# Side-chain edits to a nanobody against a bacterial DUF4160 protein

The target is a bacterial DUF4160 domain-containing protein: MPEICRFLGIVIRMYYRDHEPPHFHAQYGEHEITMEIDSGLVEGKFPRRSLSAVLDWHELRRDELATNWQRARQELPLLPIAPLEN

The starting binder is a nanobody (VHH) of 123 residues: EVQLVESGGGLVKPGGSLRLSCAASGFTDDDYWSAWFRQAPGKEREFVSAILLFGATLYADSVKGRFTISRDNAKNSLYLQMNSLRAEDTAVYYCARAIPGLRARTAENYHYWGQGTLVTVSS

Predicted complex (target, then binder):
Amino acid sequence: MPEICRFLGIVIRMYYRDHEPPHFHAQYGEHEITMEIDSGLVEGKFPRRSLSAVLDWHELRRDELATNWQRARQELPLLPIAPLEN
Amino acid sequence: EVQLVESGGGLVKPGGSLRLSCAASGFTDDDYWSAWFRQAPGKEREFVSAILLFGATLYADSVKGRFTISRDNAKNSLYLQMNSLRAEDTAVYYCARAIPGLRARTAENYHYWGQGTLVTVSS
């Protein structure tokens, strides 16, 4: 499962073959969540501030995430996405 | 009780400037997306600008380069600086807060709303 972004100790990954609806995975230490690309619906648990960082990042990068989902469906290399600012 | 109160609206000529303020009270924390929406007579409420938890800002295309959102968490206040005002900016402006998780540009995702402040841009 390729890493597409990393910030604030959070690692963002996307599977090449994954179930609908379009989503990504985020990992922070022992915590893992999934987030739907279109809706922002979260499954799993993160510490509050880490979750907030992913939510902000998702809102900023939704179009790039959707592009990577389509690339994954086509078995194309995933593109790295810019982190939540510096 | 939680409350959002807008101020700073008024009558201004085209090309003029106004600064809107939104005072928040009763909130136990500031972990919200904060936004301005506006509603012109006979139209649906539309997104103007938002500021996210980690400080990123969003703008509707129609206001980019003219409006600037900012906040002061110590004063529990949200601001909208409006420059180069046009007649089509005439509307009631609302501040709003949402728990992050859904689209920041969509009014239905905002949980708390002010009562609005009227901005009229007219010769």

The site centres on a helical stretch of the target from R48 to D63, where charged residues such as D56 and E59 sit among leucines. Target loop residues D38, S39 and L84 border it. The nanobody faces this surface with its three binding loops, CDR1, CDR2 and CDR3. Residues are numbered sequentially along each chain, without an antibody numbering scheme.

All structures and outcomes here are predictions from a model, untested by experiment. Each trial is compared with the parent sequence, meaning the best design up to that point.

## Trial 1: W33F + L52R

Q: What happens with a smaller aromatic ring at CDR1 position 33 and an arginine at CDR2 position 52?

A: Computed binding goes down sharply. In the parent sequence, binder W33 hydrogen-bonds to target D56 and rests against E59, while binder L52 lies against target D56, E59 and L60. The variant cannot be placed reliably on the target, so its contacts are unknown.

Phenylalanine lacks the ring NH that tryptophan donates, and arginine is longer and much more polar than leucine. Either edit could be responsible, and neither is kept.

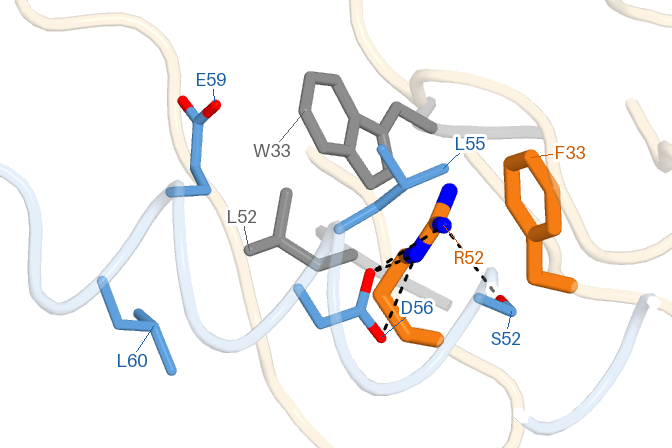
W33F + L52R is shown with old side chains in gray, new ones in orange, and target S52, L55, D56, E59 and L60 in blue. Each close-up shows one of several predicted models, with close polar atoms joined by dashes; the text counts only contacts that most of the models share.

## Trial 2: W33K

Q: How does lysine compare with tryptophan at binder position 33?

A: It sends computed binding far down, and W33 stays. K33 forms a salt bridge with target D56 and a hydrogen bond to S52, but gives up the packing on E59. The nanobody shifts, gaining contacts with target R49 while binder L52 leaves target E59 and L60, and binder L53 loses its backbone hydrogen bond to D56. Pairing charges apparently cannot replace the support of a broad, flat ring.

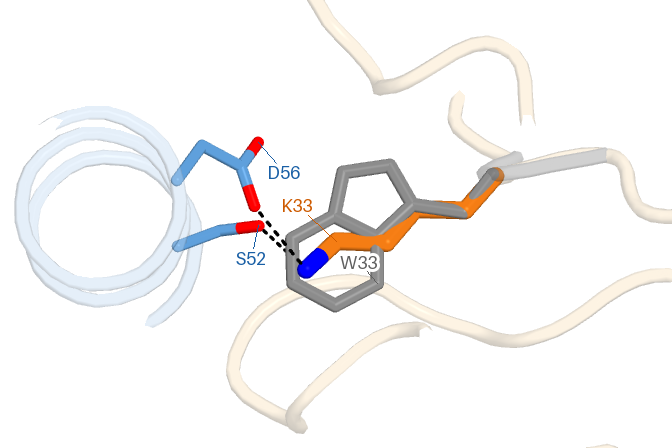
W33K is shown near target S52 and D56, with the old binder overlaid on the new pose.

## Trial 3: D29I

Q: What follows when an aspartate in CDR1 becomes isoleucine?

A: Computed binding holds about level, so the parent sequence is unchanged. Binder D29 makes a salt bridge with target R48, whereas I29 has no lasting contact with the target. The bridge seems to contribute little, as is common when water competes for both charges.

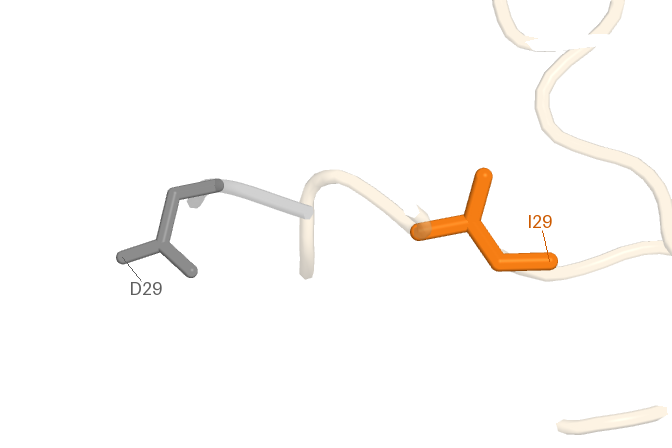
D29I is shown with the old binder overlaid on the new pose and no target residue near enough to draw.

## Trial 4: L53E

Q: What does a negative charge at CDR2 position 53 do?

A: Computed binding goes down a long way, and the edit is dropped. Binder L53 sits against target S52, and its backbone hydrogen-bonds to target D56. With E53, no dependable arrangement of the complex emerges. A plausible reason is that glutamate removes nonpolar packing while bringing a like charge close to D56.

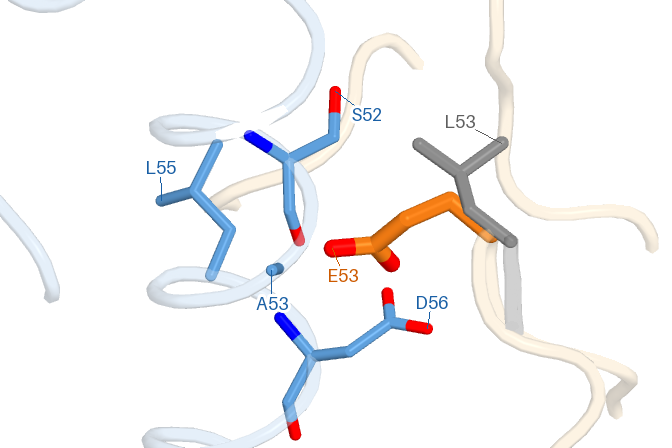
L53E is shown near target S52, A53, L55 and D56, with the variant overlaid on the earlier pose.

## Trial 5: W33H

Q: How does histidine fare at binder position 33?

A: The edit takes computed binding steeply down and is discarded. H33 hydrogen-bonds to target S52, in place of tryptophan's contacts with D56 and E59. The binder moves, and although CDR3 picks up contacts with target R48 and L55, binder L52 comes away from target E59 and L60. The backbone of binder F54 also loses its hydrogen bond to D56.

Histidine offers a ring NH on a smaller frame. Taken with the other edits here, this suggests that the position needs both tryptophan's size and the placement of its donor.

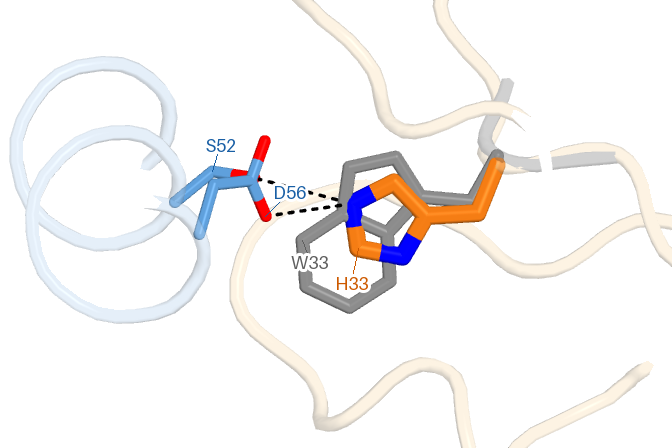
W33H is shown beside target S52 and D56, with the old binder overlaid on the new pose.

## Trial 6: R103W

Q: What is the effect of exchanging a CDR3 arginine for tryptophan?

A: There is little change in computed binding, and R103 remains. Both residues hydrogen-bond to the backbone of target D38 and lie against target R62. Tryptophan gives up the salt bridge with D38, but also removes a positive charge from beside R62. These effects may cancel, or both may be small.

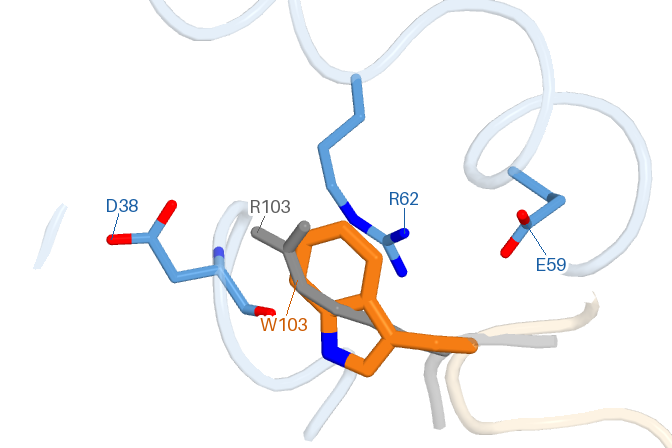
R103W is shown with target D38, E59 and R62.

## Trial 7: L52Q

Q: What happens when CDR2 position 52 takes a polar but uncharged side chain?

A: Computed binding goes down heavily, so L52 is retained. The leucine covers parts of target D56, E59 and L60, while the glutamine variant has no trustworthy placement. Since the two side chains are fairly similar in size, polarity is the likelier problem. Even acidic target residues have carbon atoms against which a leucine can pack.

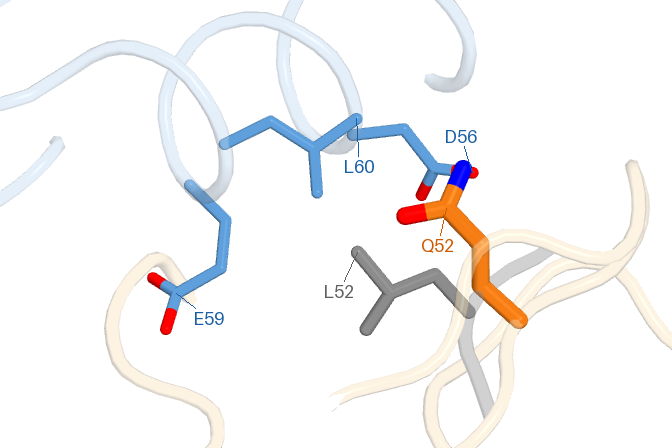
L52Q is shown near target D56, E59 and L60, with the variant overlaid on the earlier pose.

## Trial 8: A104Y

Q: How does the design respond to a much larger residue at CDR3 position 104?

A: Its computed binding goes down, and the parent sequence keeps alanine. Y104 preserves both the backbone hydrogen bond to target E59 and the packing against it. However, binder L52 loses its own contact with E59. The bulky ring may disturb the fit around that glutamate without gaining a new partner.

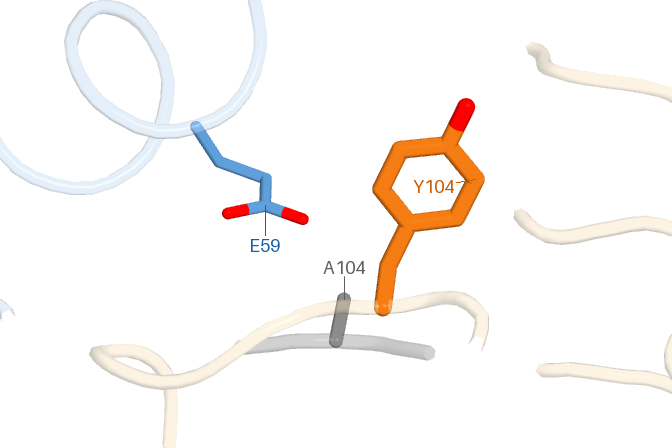
A104Y is shown next to target E59.

## Trial 9: R105H

Q: What comes of replacing the arginine at CDR3 position 105 with histidine?

A: Computed binding stays roughly where it is, and the edit is not carried forward. Either side chain only grazes target E59. The position appears to lie at the fringe of the interface, where this exchange has little to disturb.

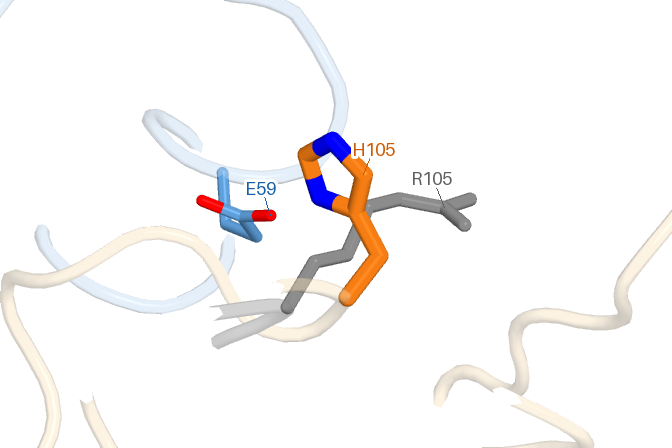
R105H is shown alongside target E59.

## Trial 10: L52R + F54R

Q: What do two arginines in CDR2 do?

A: Together they drive computed binding far down, and both are set aside. In the parent sequence, binder L52 meets target D56, E59 and L60. Binder F54 nestles among target L8, R49, S52, A53 and L84, with its backbone hydrogen-bonded to D56.

The variant's position on the target is too uncertain to read contacts from. R54 might be repelled by target R49, but every variant lacking L52 so far does badly, so the effect of F54R cannot be separated out.

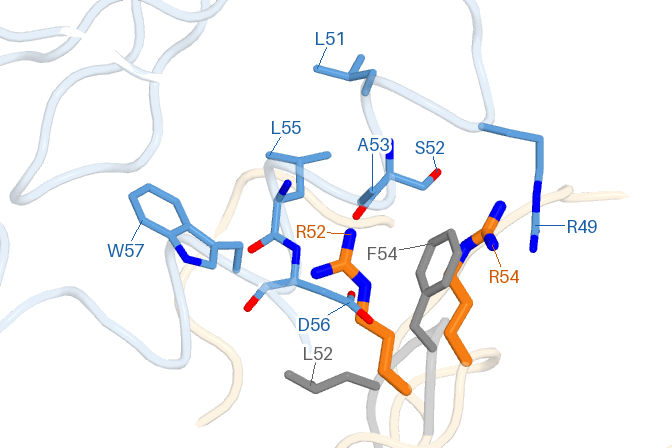
L52R + F54R is shown overlaid on the earlier pose, near target residues including R49, S52, A53 and D56.

## Trial 11: D31E + F54W

Q: What results from a longer acid in CDR1 and a larger aromatic ring in CDR2?

A: Computed binding goes up, and this variant becomes the parent sequence. Binder E31 keeps the packing and salt bridge that D31 makes with target R48. Binder W54 retains the contacts of phenylalanine, adding packing on target D56 and a hydrogen bond to S52. The new contacts are at position 54, but this trial alone cannot assign the gain to either edit.

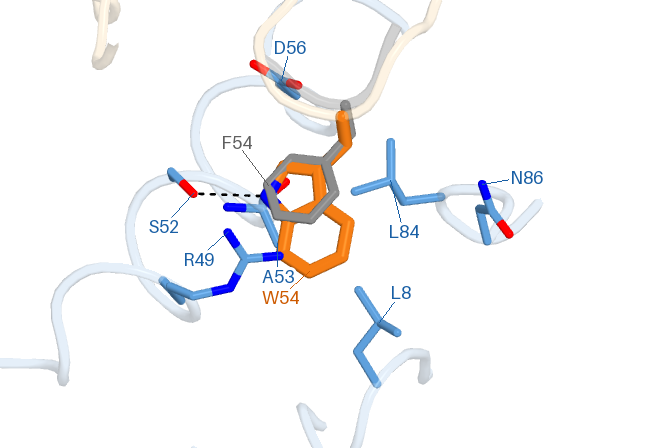
F54W is shown among target L8, R49, S52, A53, D56 and L84.

## Trial 12: R103K

Q: How does lysine compare with arginine at CDR3 position 103?

A: The two give about the same computed binding, so R103 stays. In the current parent sequence, R103 lies against target R62 with their positive charges close together. K103 keeps the packing without that close approach of charges. As with tryptophan, the result suggests that several long or large side chains can serve here.

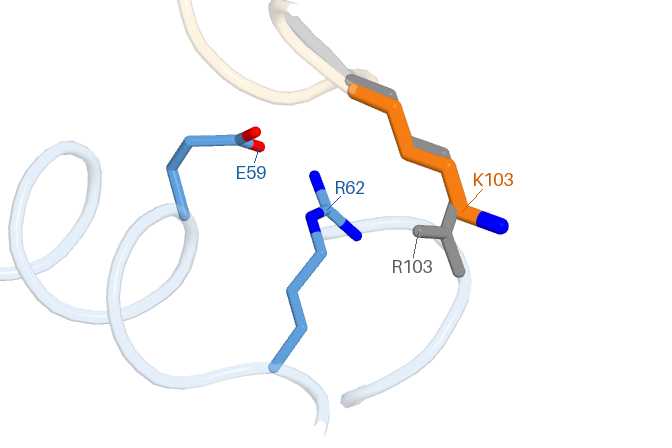
R103K is shown with target E59 and R62.

## Trial 13: W54F

Q: What happens if binder position 54 returns to phenylalanine while E31 remains?

A: Computed binding hardly moves, and the parent sequence keeps W54. F54 touches the same target residues and holds the backbone hydrogen bond to D56, but loses the hydrogen bond to S52. Elsewhere, binder R103 regains its hydrogen bond to the backbone of target D38.

This variant differs from the start only by D31E, which points to that edit as the likelier source of the gain in trial 11. The contacts do not explain why, since both acids engage target R48.

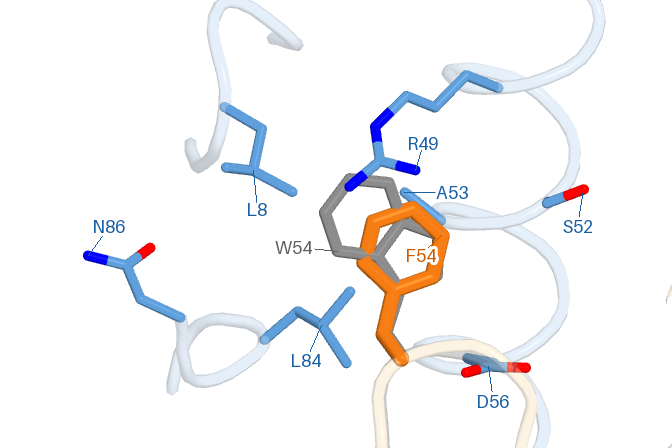
W54F is shown among target L8, R49, S52, A53, D56 and L84.

## Trial 14: E31F

Q: What does an aromatic ring do in place of the acid at CDR1 position 31?

A: With this edit computed binding goes up, and F31 enters the parent sequence. The salt bridge from E31 to target R48 disappears, but the ring still lies against R48 and also reaches target S52 and L55. Binder D29 now forms a salt bridge with R48.

Covering the nonpolar parts of this helix seems to be worth more than placing a charge at position 31. The neighbouring aspartate may also soften the loss of the ion pair.

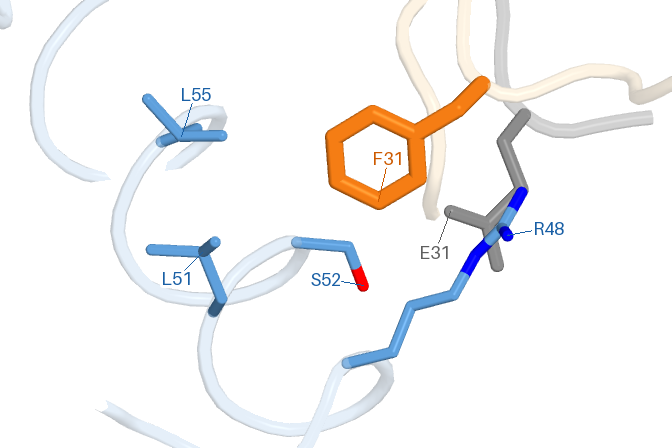
E31F is shown with target R48, L51, S52 and L55.

## Trial 15: W54T

Q: How does small, polar threonine fare at CDR2 position 54?

A: Computed binding goes up, so T54 is carried forward. Threonine gives up tryptophan's contacts with target L8, R49 and L84, along with the hydrogen bond to S52. It still fits against S52, A53 and D56, and adds a side-chain hydrogen bond to D56 beside the backbone one. Binder L53 gains contact with target L55, while binder F31 leaves target S52 and binder A56 leaves target L60.

A well-placed hydroxyl and a compact fit against the helix appear to outweigh the wider reach of the ring.

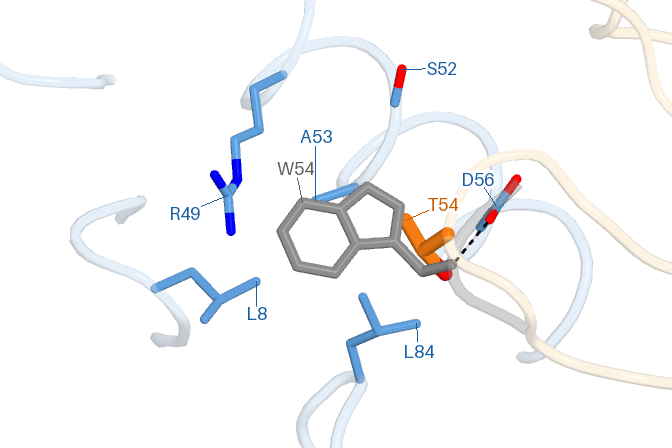
W54T is shown with target L8, R49, S52, A53, D56 and L84.

## Trial 16: D29M + T54H

Q: What follows from methionine at CDR1 position 29 and histidine at CDR2 position 54?

A: Computed binding goes down by a wide margin, and neither edit is kept. Binder M29 loses the salt bridge to target R48 and finds no stable partner. H54 keeps the hydrogen bonding to target D56 and reaches L84, but no longer packs against D56. Despite gains elsewhere, including a salt bridge from binder R103 to target D38, binder F31 loses target L51 and L55, and binder L53 also loses L55.

The neutral result of D29I casts suspicion on histidine. However, D29 may matter more now that position 31 is uncharged, so the cause remains open.

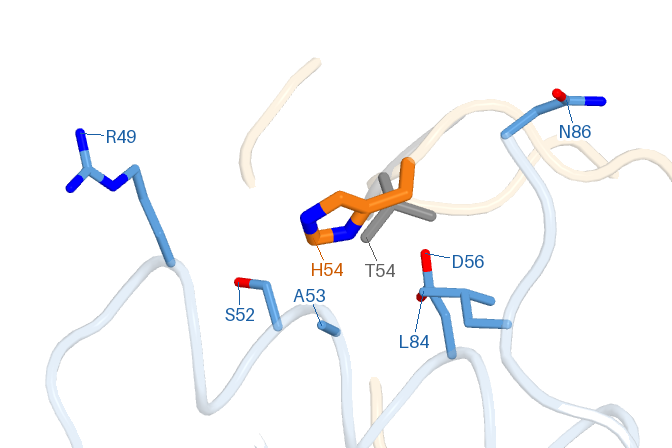
T54H is shown near target R49, S52, A53, D56 and L84.

## Trial 17: L53R

Q: What does a positive charge at CDR2 position 53 do?

A: It brings computed binding down sharply, and L53 stays. R53 keeps the contact with target S52 and the backbone hydrogen bond to D56, but loses L55. The nanobody shifts, gaining contacts with target E59 and L60 as binder F31 leaves target L51 and L55 and binder T54 leaves target S52. Both charges do badly at position 53, which suggests that leucine's nonpolar character matters.

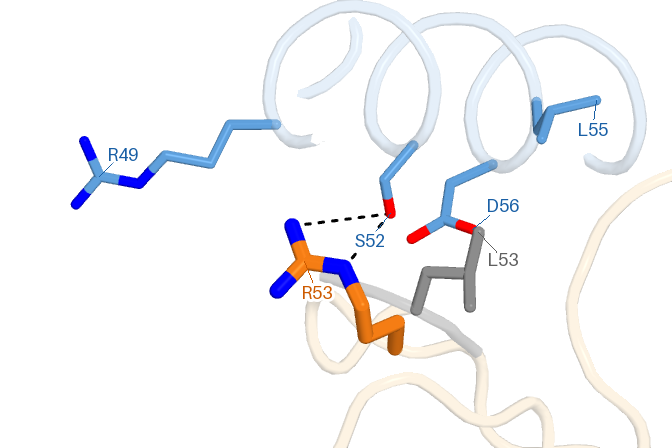
L53R is shown with target R49, S52, L55 and D56.

## The best design and what the target wants

The best design overall comes from trial 15 and differs from the start by D31F + F54T. Its computed binding is far above that of the starting binder, and its interface is predicted with confidence.

Its sequence is: EVQLVESGGGLVKPGGSLRLSCAASGFTDDFYWSAWFRQAPGKEREFVSAILLTGATLYADSVKGRFTISRDNAKNSLYLQMNSLRAEDTAVYYCARAIPGLRARTAENYHYWGQGTLVTVSS

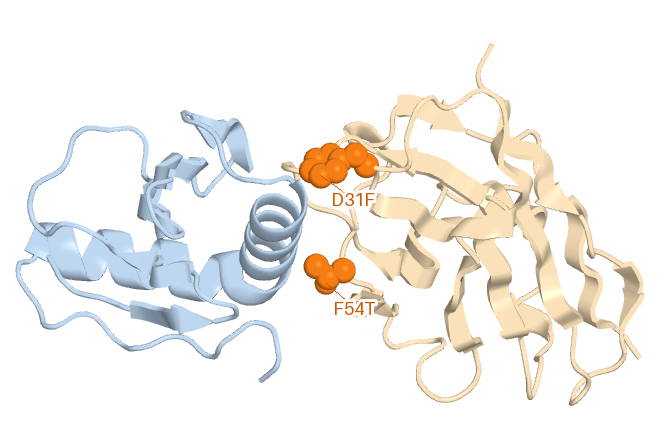
The whole final complex is shown with the target in pale blue, the binder in pale orange and side chains that differ from the start as orange spheres.

The predictions favor a binder that offers hydrogen bonds to target D56 and surrounds them with nonpolar packing. Binder W33 and T54 supply side-chain donors, joined by the backbones of L53 and T54. Leucine is favored at binder positions 52 and 53, and phenylalanine at 31, where it covers target R48, L51 and L55.

CDR3 meets target S39, E59 and R62 largely through backbone hydrogen bonds. Binder R103 also pairs with target D63 in the final model, although positions 103 and 105 tolerate the edits tried. Small alanine is preferred to tyrosine at 104.

For predicted binding, the changes to avoid are replacing W33, making position 52 polar and putting either charge at 53. Although this part of the target carries many charges, the predictions favor neutral donors and close-fitting hydrophobic side chains at the centre of the interface.